Engineer: The target is Suppressor-of-stellate-like protein from melanogaster-group flies, possibly a single domain. Its sequence is: MSCPRSIEIPDGSWIDWFLGIKGHEFSCRVPNEYIQDKFNLTGLEFDSQTLEVVLDPEFDNEDWDCAEEKKLYGMIHARYIVSPRGIEDMRLKYERGDFGSCPRVFCKRQKVLPVGLHDVWDKAQVKIYCPSCNNVYIPLPHNGMLDGAMFGTSFPHMFFMQLPSLIPSPPVEKYIPRIYGFQLHKKALMPPESAESPPIKVESSVSKSPSWLRNVPNF

The starting binder is this nanobody: EVQLVESGGGLVQPGGSLTLSCAASGFTFSNYHMAWYRQAPGKKRELVAGVDNSGRALYMDSVKGRFTISRDNAKNSVYLQMNSLRAEDTAVYYCAAISPFNINSFYWGQGTLVTVSS

Structure prediction before any mutation:
Amino acid sequence: MSCPRSIEIPDGSWIDWFLGIKGHEFSCRVPNEYIQDKFNLTGLEFDSQTLEVVLDPEFDNEDWDCAEEKKLYGMIHARYIVSPRGIEDMRLKYERGDFGSCPRVFCKRQKVLPVGLHDVWDKAQVKIYCPSCNNVYIPLPHNGMLDGAMFGTSFPHMFFMQLPSLIPSPPVEKYIPRIYGFQLHKKALMPPESAESPPIKVESSVSKSPSWLRNVPNF
Amino acid sequence: EVQLVESGGGLVQPGGSLTLSCAASGFTFSNYHMAWYRQAPGKKRELVAGVDNSGRALYMDSVKGRFTISRDNAKNSVYLQMNSLRAEDTAVYYCAAISPFNINSFYWGQGTLVTVSS
């Protein structure tokens, strides 16, 4: 039994409980309407009981491990946050600074986005992506509790694909990433990398955007 | 050298269908996110649909339900199936390849014109 319920003590929904857990501040609320649309769940494996708990409007938090419910919600969350509505929810969190800032001094506290190193559950915890330096970093320890698959590997790029006006100017070009960027860029394009080695960036430090980019909101 | 070559544009009546294709070369296609953008006369270029490197698609509200984006990693190609076309879909359509490593690195095709008129 993963999650019991009590209909006599209305403490809010399972989703309310999940969002209220300390360390879950990177997550957003997936609307019940999205979860209830079976088309949005295509390809996910879950028991009907797991879904019933995720949608439970009167969840009673007894000493049960909701691991399967957290996984299901997380996998749904990963799909939701790249949808137009989910992007808007995540934009609000991003502009509030909910995901923190880049640890590099030269990025001048650039706001970051959550990212996964894998799209599959139980591979790596969430990381943070800086759109100024294009690096991935380990978040503050209490924010690293969420599974990275809850966000997925492409979330930051799909976020900026939909919200190009939020792409920051490139950082100052005086330092190291140029050398690593060329070498790592080439290697990252050829072999897939594991969780500890997200591709390193700074291709923009030595390469120029195509002239076409000037006609598109600052991508 | 990165190259993106669009094809399949043309003149079509309202309610009609077209399939746009984009053949890519010069990079590891399976690693890149792909998208279709469009630009109508006098307007800014706008996203139409995107597909990430795992095949997950997204659509703007104006085309959802009518357009389908897909990719074929074996053929290094991305497609846009456009159904139920309307006059407001008239635009030059651009294939884009978005670097997974640098958000400022977008590669563009030359575009293919789609005209929807009776």

What is the site like?

Analyst: It is largely helical, bordered by strands and loops. All structures and binding effects here come from calculation rather than experiment. Numbering is sequential along each chain, not by an antibody scheme, and the baseline is the best design so far.

Engineer: What do N31Y in CDR1 and F106I in CDR3 do together?

Analyst: Predicted binding is weaker. Neither original residue holds a steady target contact, and the mutant cannot be placed reliably, so the contacts offer no explanation.

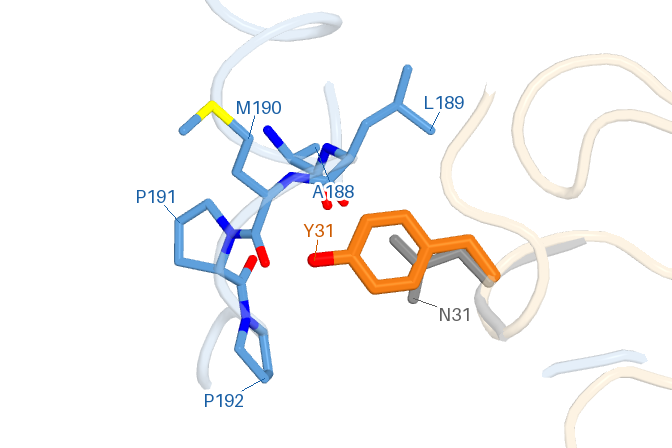
N31Y is overlaid on the earlier pose with target residues A188 to P192, with the old side chain gray, the new orange and the target blue. These views use one predicted model apiece and draw its polar contacts as dashes; a bond that most other predictions lack is treated as absent in the text.

Engineer: And N102H in CDR3?

Analyst: It is predicted to impair binding. N102 touches and hydrogen-bonds to target N134. A bulkier ring may disrupt that pairing, though the mutant's placement is uncertain.

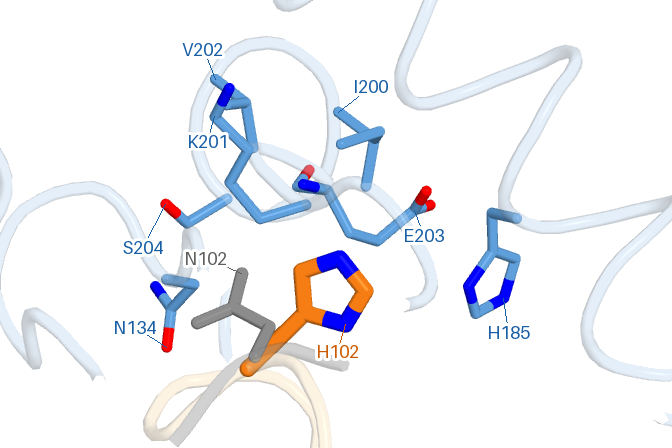
N102H is overlaid on the earlier pose with target N134 and H185.

Engineer: What about H33F in CDR1 with I98L in CDR3?

Analyst: The pair is predicted to stabilize the complex and enters the baseline. Binder H33 touches only target H157, whereas F33 also reaches S154, M161 and W212. L98 keeps isoleucine's contact with target M161 and adds H157. The binder shifts, bringing its M60 against target P84. Broader nonpolar packing probably helps, but neither substitution can take sole credit.

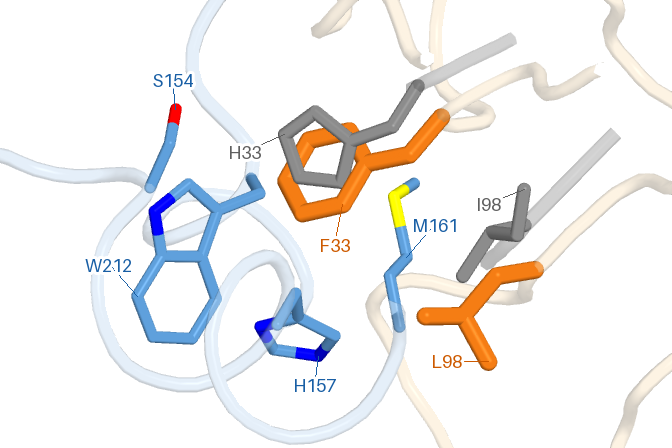
H33F and I98L appear with target S154, H157, M161 and W212.

Engineer: How does L58I in CDR2 fare?

Analyst: This mutant is predicted to bind more tightly and becomes the baseline. Like leucine, I58 rests against target M158 and Q162, but in a shifted pose it also meets V82. Branching nearer the backbone may fit this largely nonpolar patch better.

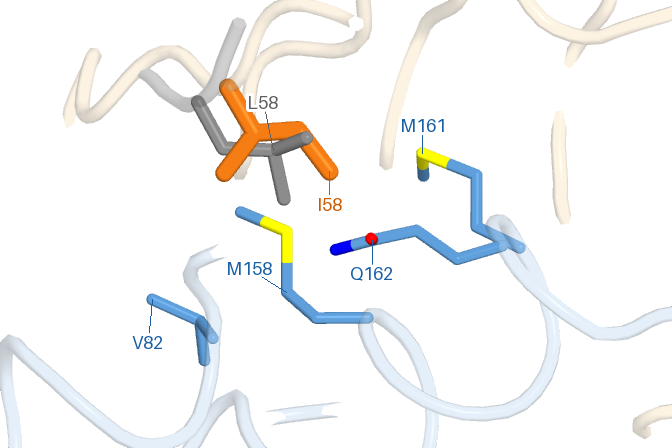
L58I appears with target V82, M158, M161 and Q162.

Engineer: And R56L in CDR2 with N104G in CDR3?

Analyst: Together they are predicted to destabilize the complex. R56 brushes several target residues, while leucine grazes only M158. N104 hydrogen-bonds to the backbone of target P168 and lies against P170; glycine, lacking a side chain, loses both. Binder S99 gains a backbone hydrogen bond to target H157, but binder L98 loses its packing there. Either substitution could be responsible.

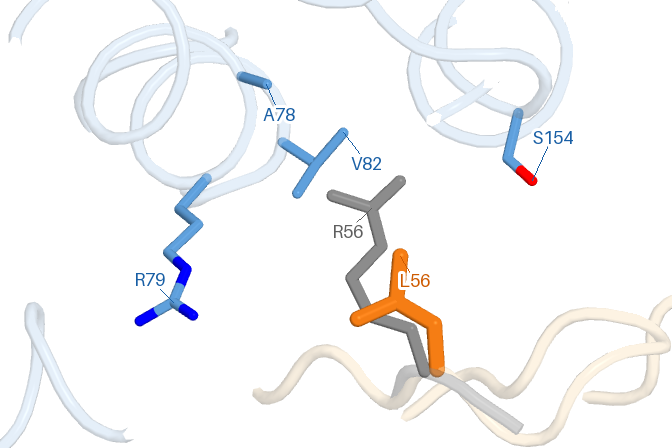
R56L appears with target A78, R79, V82 and S154.

Engineer: What does L98Q do?

Analyst: Predicted binding is much weaker. Glutamine still touches target H157 and M161, so the likely cost is burying a polar amide where leucine fits. The shifted pose gains contacts elsewhere in CDR3 but separates binder M60 from target Q162.

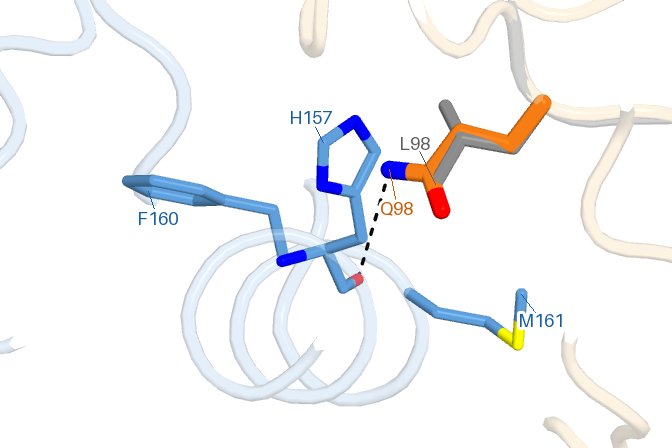
L98Q appears with target H157, F160 and M161, with the old binder overlaid on the new pose.

Engineer: Suppose F33H is combined with N102T?

Analyst: That is predicted to impair binding severely, and no reliable pose emerges. F33 covers target S154, H157 and M161, while N102 only grazes target N134 in this baseline. Losing the phenyl ring is a plausible cause, though the two effects are not separated.

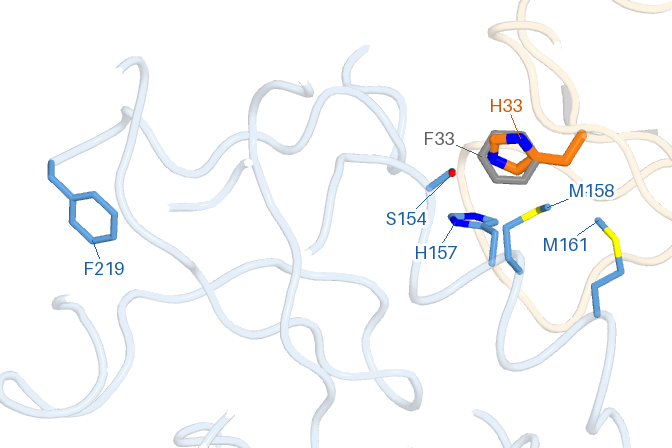
F33H appears with target S154, H157, M158 and M161.

Engineer: And P100V in CDR3?

Analyst: Predicted binding is stronger, so V100 joins the baseline. Proline only skims target H157, whereas valine makes a backbone hydrogen bond to it. Binder N102 regains its hydrogen bond to target N134, although binder N104 loses its bond to target P168. Removing proline's ring may let the loop settle more favorably.

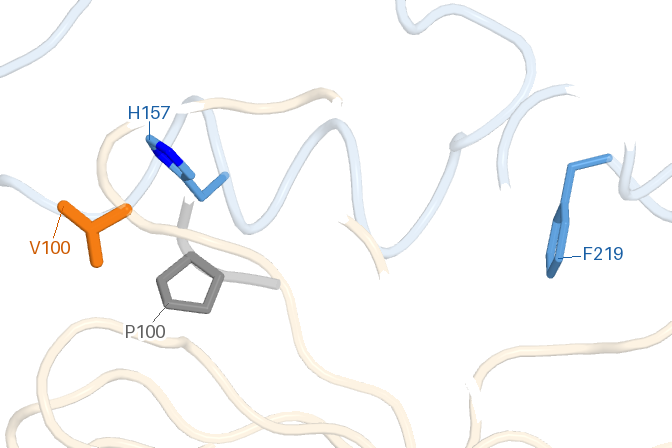
P100V appears with target H157 and F219.

Engineer: What happens with F106L?

Analyst: The mutant is predicted to bind more weakly. In this baseline F106 rests on target I167, while leucine only brushes I167 and P164. The smaller side chain seems to fill the space less well, despite a new contact between binder V100 and target W212.

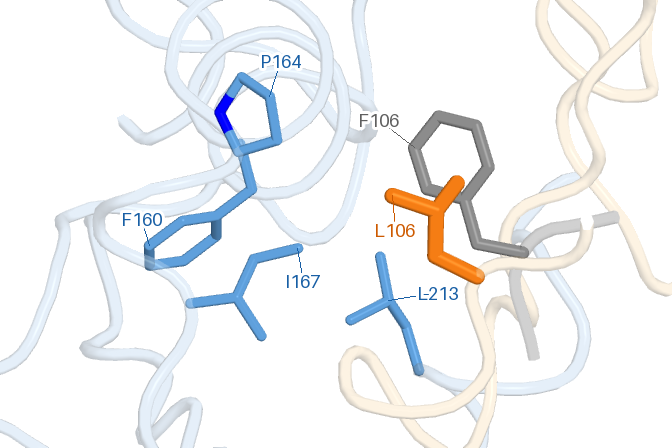
F106L appears with target F160, P164, I167 and L213.

Engineer: How about I103Q in CDR3?

Analyst: It is predicted to destabilize the complex greatly. I103 nestles among target P131, H157, F160 and I167, and its backbone hydrogen-bonds to N134. Polar glutamine probably suits this mostly hydrophobic pocket poorly, though the mutant has no dependable pose to inspect.

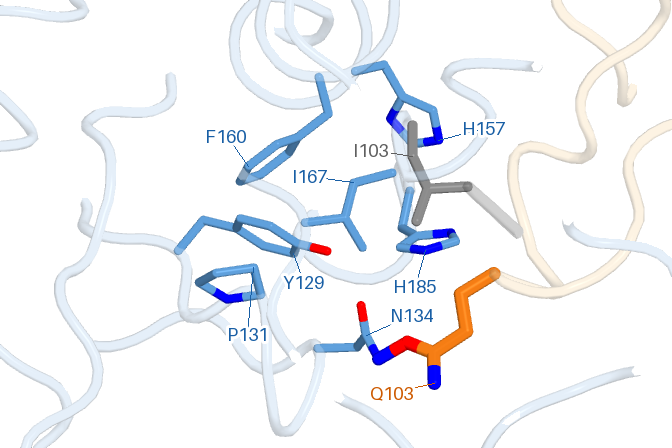
I103Q appears with target P131, N134, H157, F160 and I167.

Engineer: And I103T?

Analyst: Predicted binding is again far weaker, with placement uncertain. Threonine branches like isoleucine but is smaller and carries a hydroxyl, suggesting that the pocket needs nonpolar bulk and that branching alone is not enough.

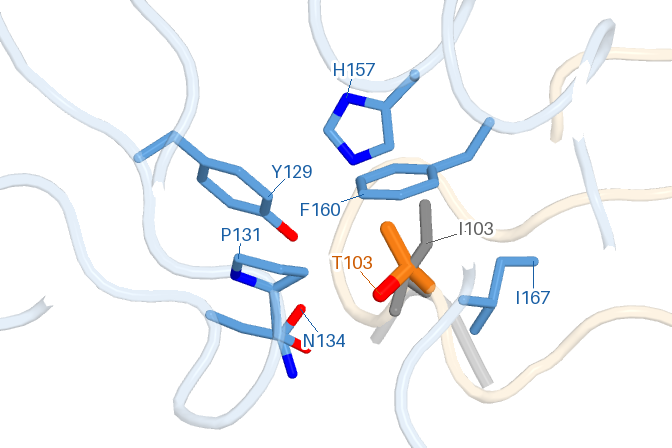
I103T appears with target P131, N134, H157, F160 and I167.

Engineer: What does N102Y do?

Analyst: This substitution is predicted to impair binding. The hydrogen bond to target N134 gives way to a glancing contact, and binder N104 slips off target P170. As with histidine, a ring seems a poor replacement for the compact amide.

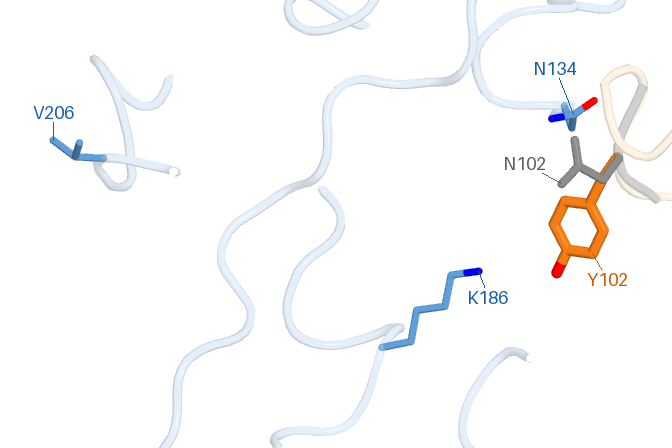
N102Y appears with target N134, K186 and V206.

Engineer: What about V51T in CDR2 together with I103T?

Analyst: That mutant is predicted to bind far more weakly and cannot be positioned with confidence. V51 has only marginal contact with target M158. I103T alone already carries a large penalty, presumably from lost pocket packing, so the effect of V51T is unclear.

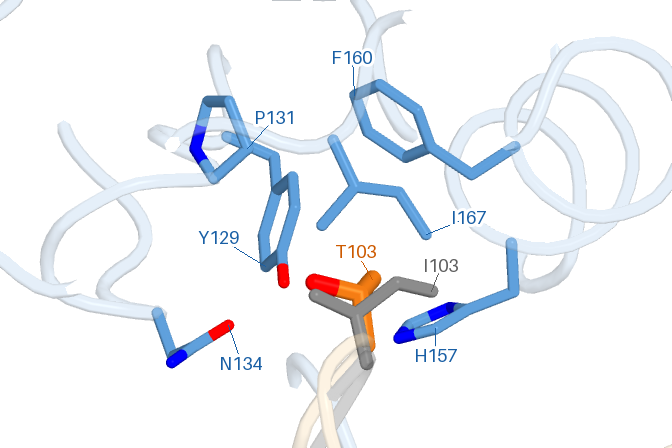
I103T appears with target Y129, P131, F160 and I167.

Engineer: And F27M in CDR1?

Analyst: Predicted binding is essentially unchanged, and the baseline keeps F27. The pose shifts, but neither side chain engages the target steadily, which fits a neutral result.

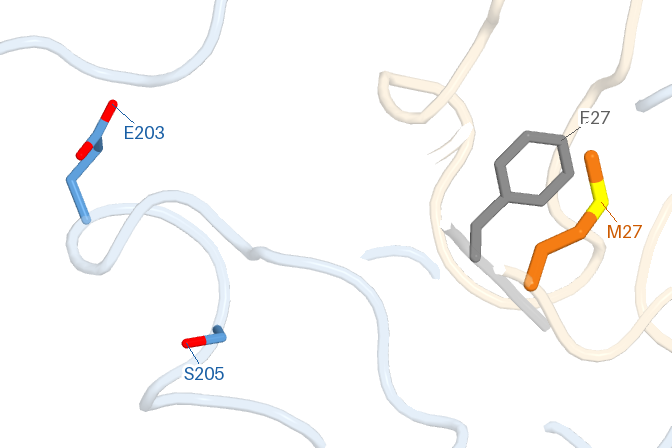
F27M appears with target E203 and S205.

Engineer: How do S99D and F106L, both in CDR3, fare?

Analyst: They are predicted to destabilize the complex. D99 loses serine's backbone hydrogen bond to target H157, and L106 again loosens the contact with target I167, although binder N104 recovers its bond to target P168. F106L is unfavorable by itself, so S99D need not be to blame.

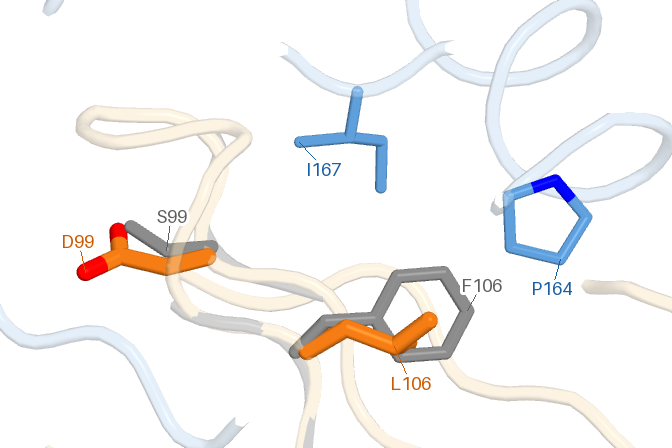
F106L and S99D appear with target P164 and I167, with the old binder overlaid on the new pose.

Engineer: And G26D in CDR1 with F106Y?

Analyst: Predicted binding is weaker. Neither G26 nor D26 holds a target contact, while Y106 trades phenylalanine's packing against target I167 for light contact with I167 and M161. The added hydroxyl may suit this nonpolar surface poorly, though replacing glycine could also matter.

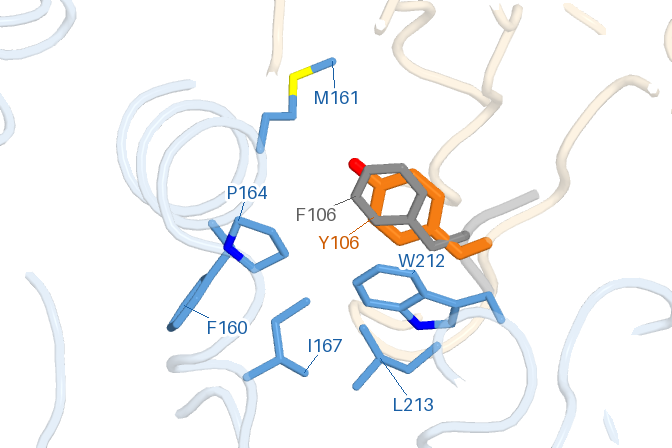
F106Y appears with target F160, M161, P164 and I167.

Engineer: What about F106R with its CDR3 neighbor Y107S?

Analyst: The pair is predicted to impair binding sharply. R106 loses target I167 and finds no steady partner, and position 107 has none before or after. Binder M60 and L98 also part from target P84 and H157, respectively. A charge is probably unwelcome beside target I167, but losing the tyrosine might also alter the loop.

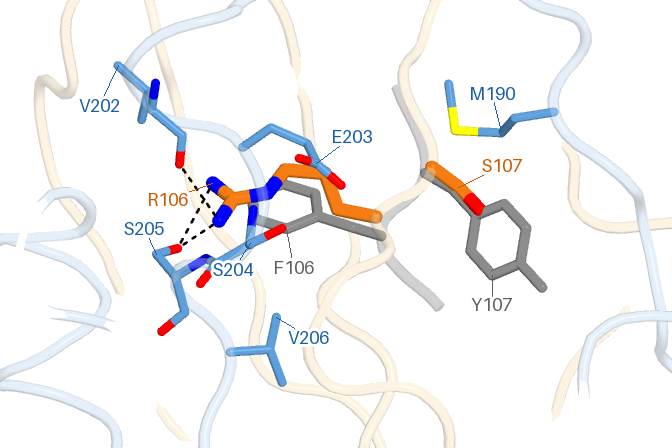
F106R and Y107S appear with target M190 and V202 to V206, with the old binder overlaid on the new pose.

Engineer: Which design is best overall?

Analyst: The one carrying H33F, L58I, I98L and P100V. Its predicted binding is much stronger than the starting nanobody's, with moderate confidence in the modelled interface. Its sequence is: EVQLVESGGGLVQPGGSLTLSCAASGFTFSNYFMAWYRQAPGKKRELVAGVDNSGRAIYMDSVKGRFTISRDNAKNSVYLQMNSLRAEDTAVYYCAALSVFNINSFYWGQGTLVTVSS

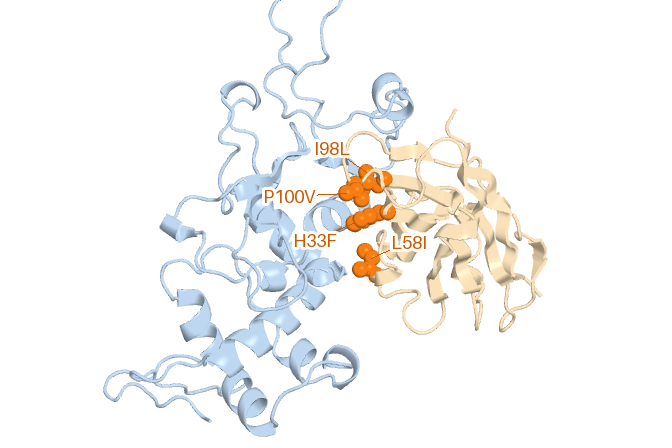
The final complex has the target in pale blue and the binder in pale orange, with side chains changed from the start as orange spheres.

Engineer: So what does this target want from a binder?

Analyst: The predictions favor well-fitted nonpolar side chains against its helices: binder F33 and L98 over target H157 and M161, and binder I58 against target V82, M158 and Q162. They also favor isoleucine at binder 103, in the pocket by target F160, and phenylalanine at binder 106, against target I167.

Hydrogen bonds complete the modelled interface, including binder D52 to target S154, the compact binder N102 to target N134, and backbone bonds from binder 99 and 100 to target H157, with valine preferred over proline at 100. Framework residues, including Y37, L47, M60 and W108, also make contact, but their preferences are untested.

The predictions argue against polar replacements at binder 98 and especially 103, rings at 102, and smaller or probably more polar side chains at 106.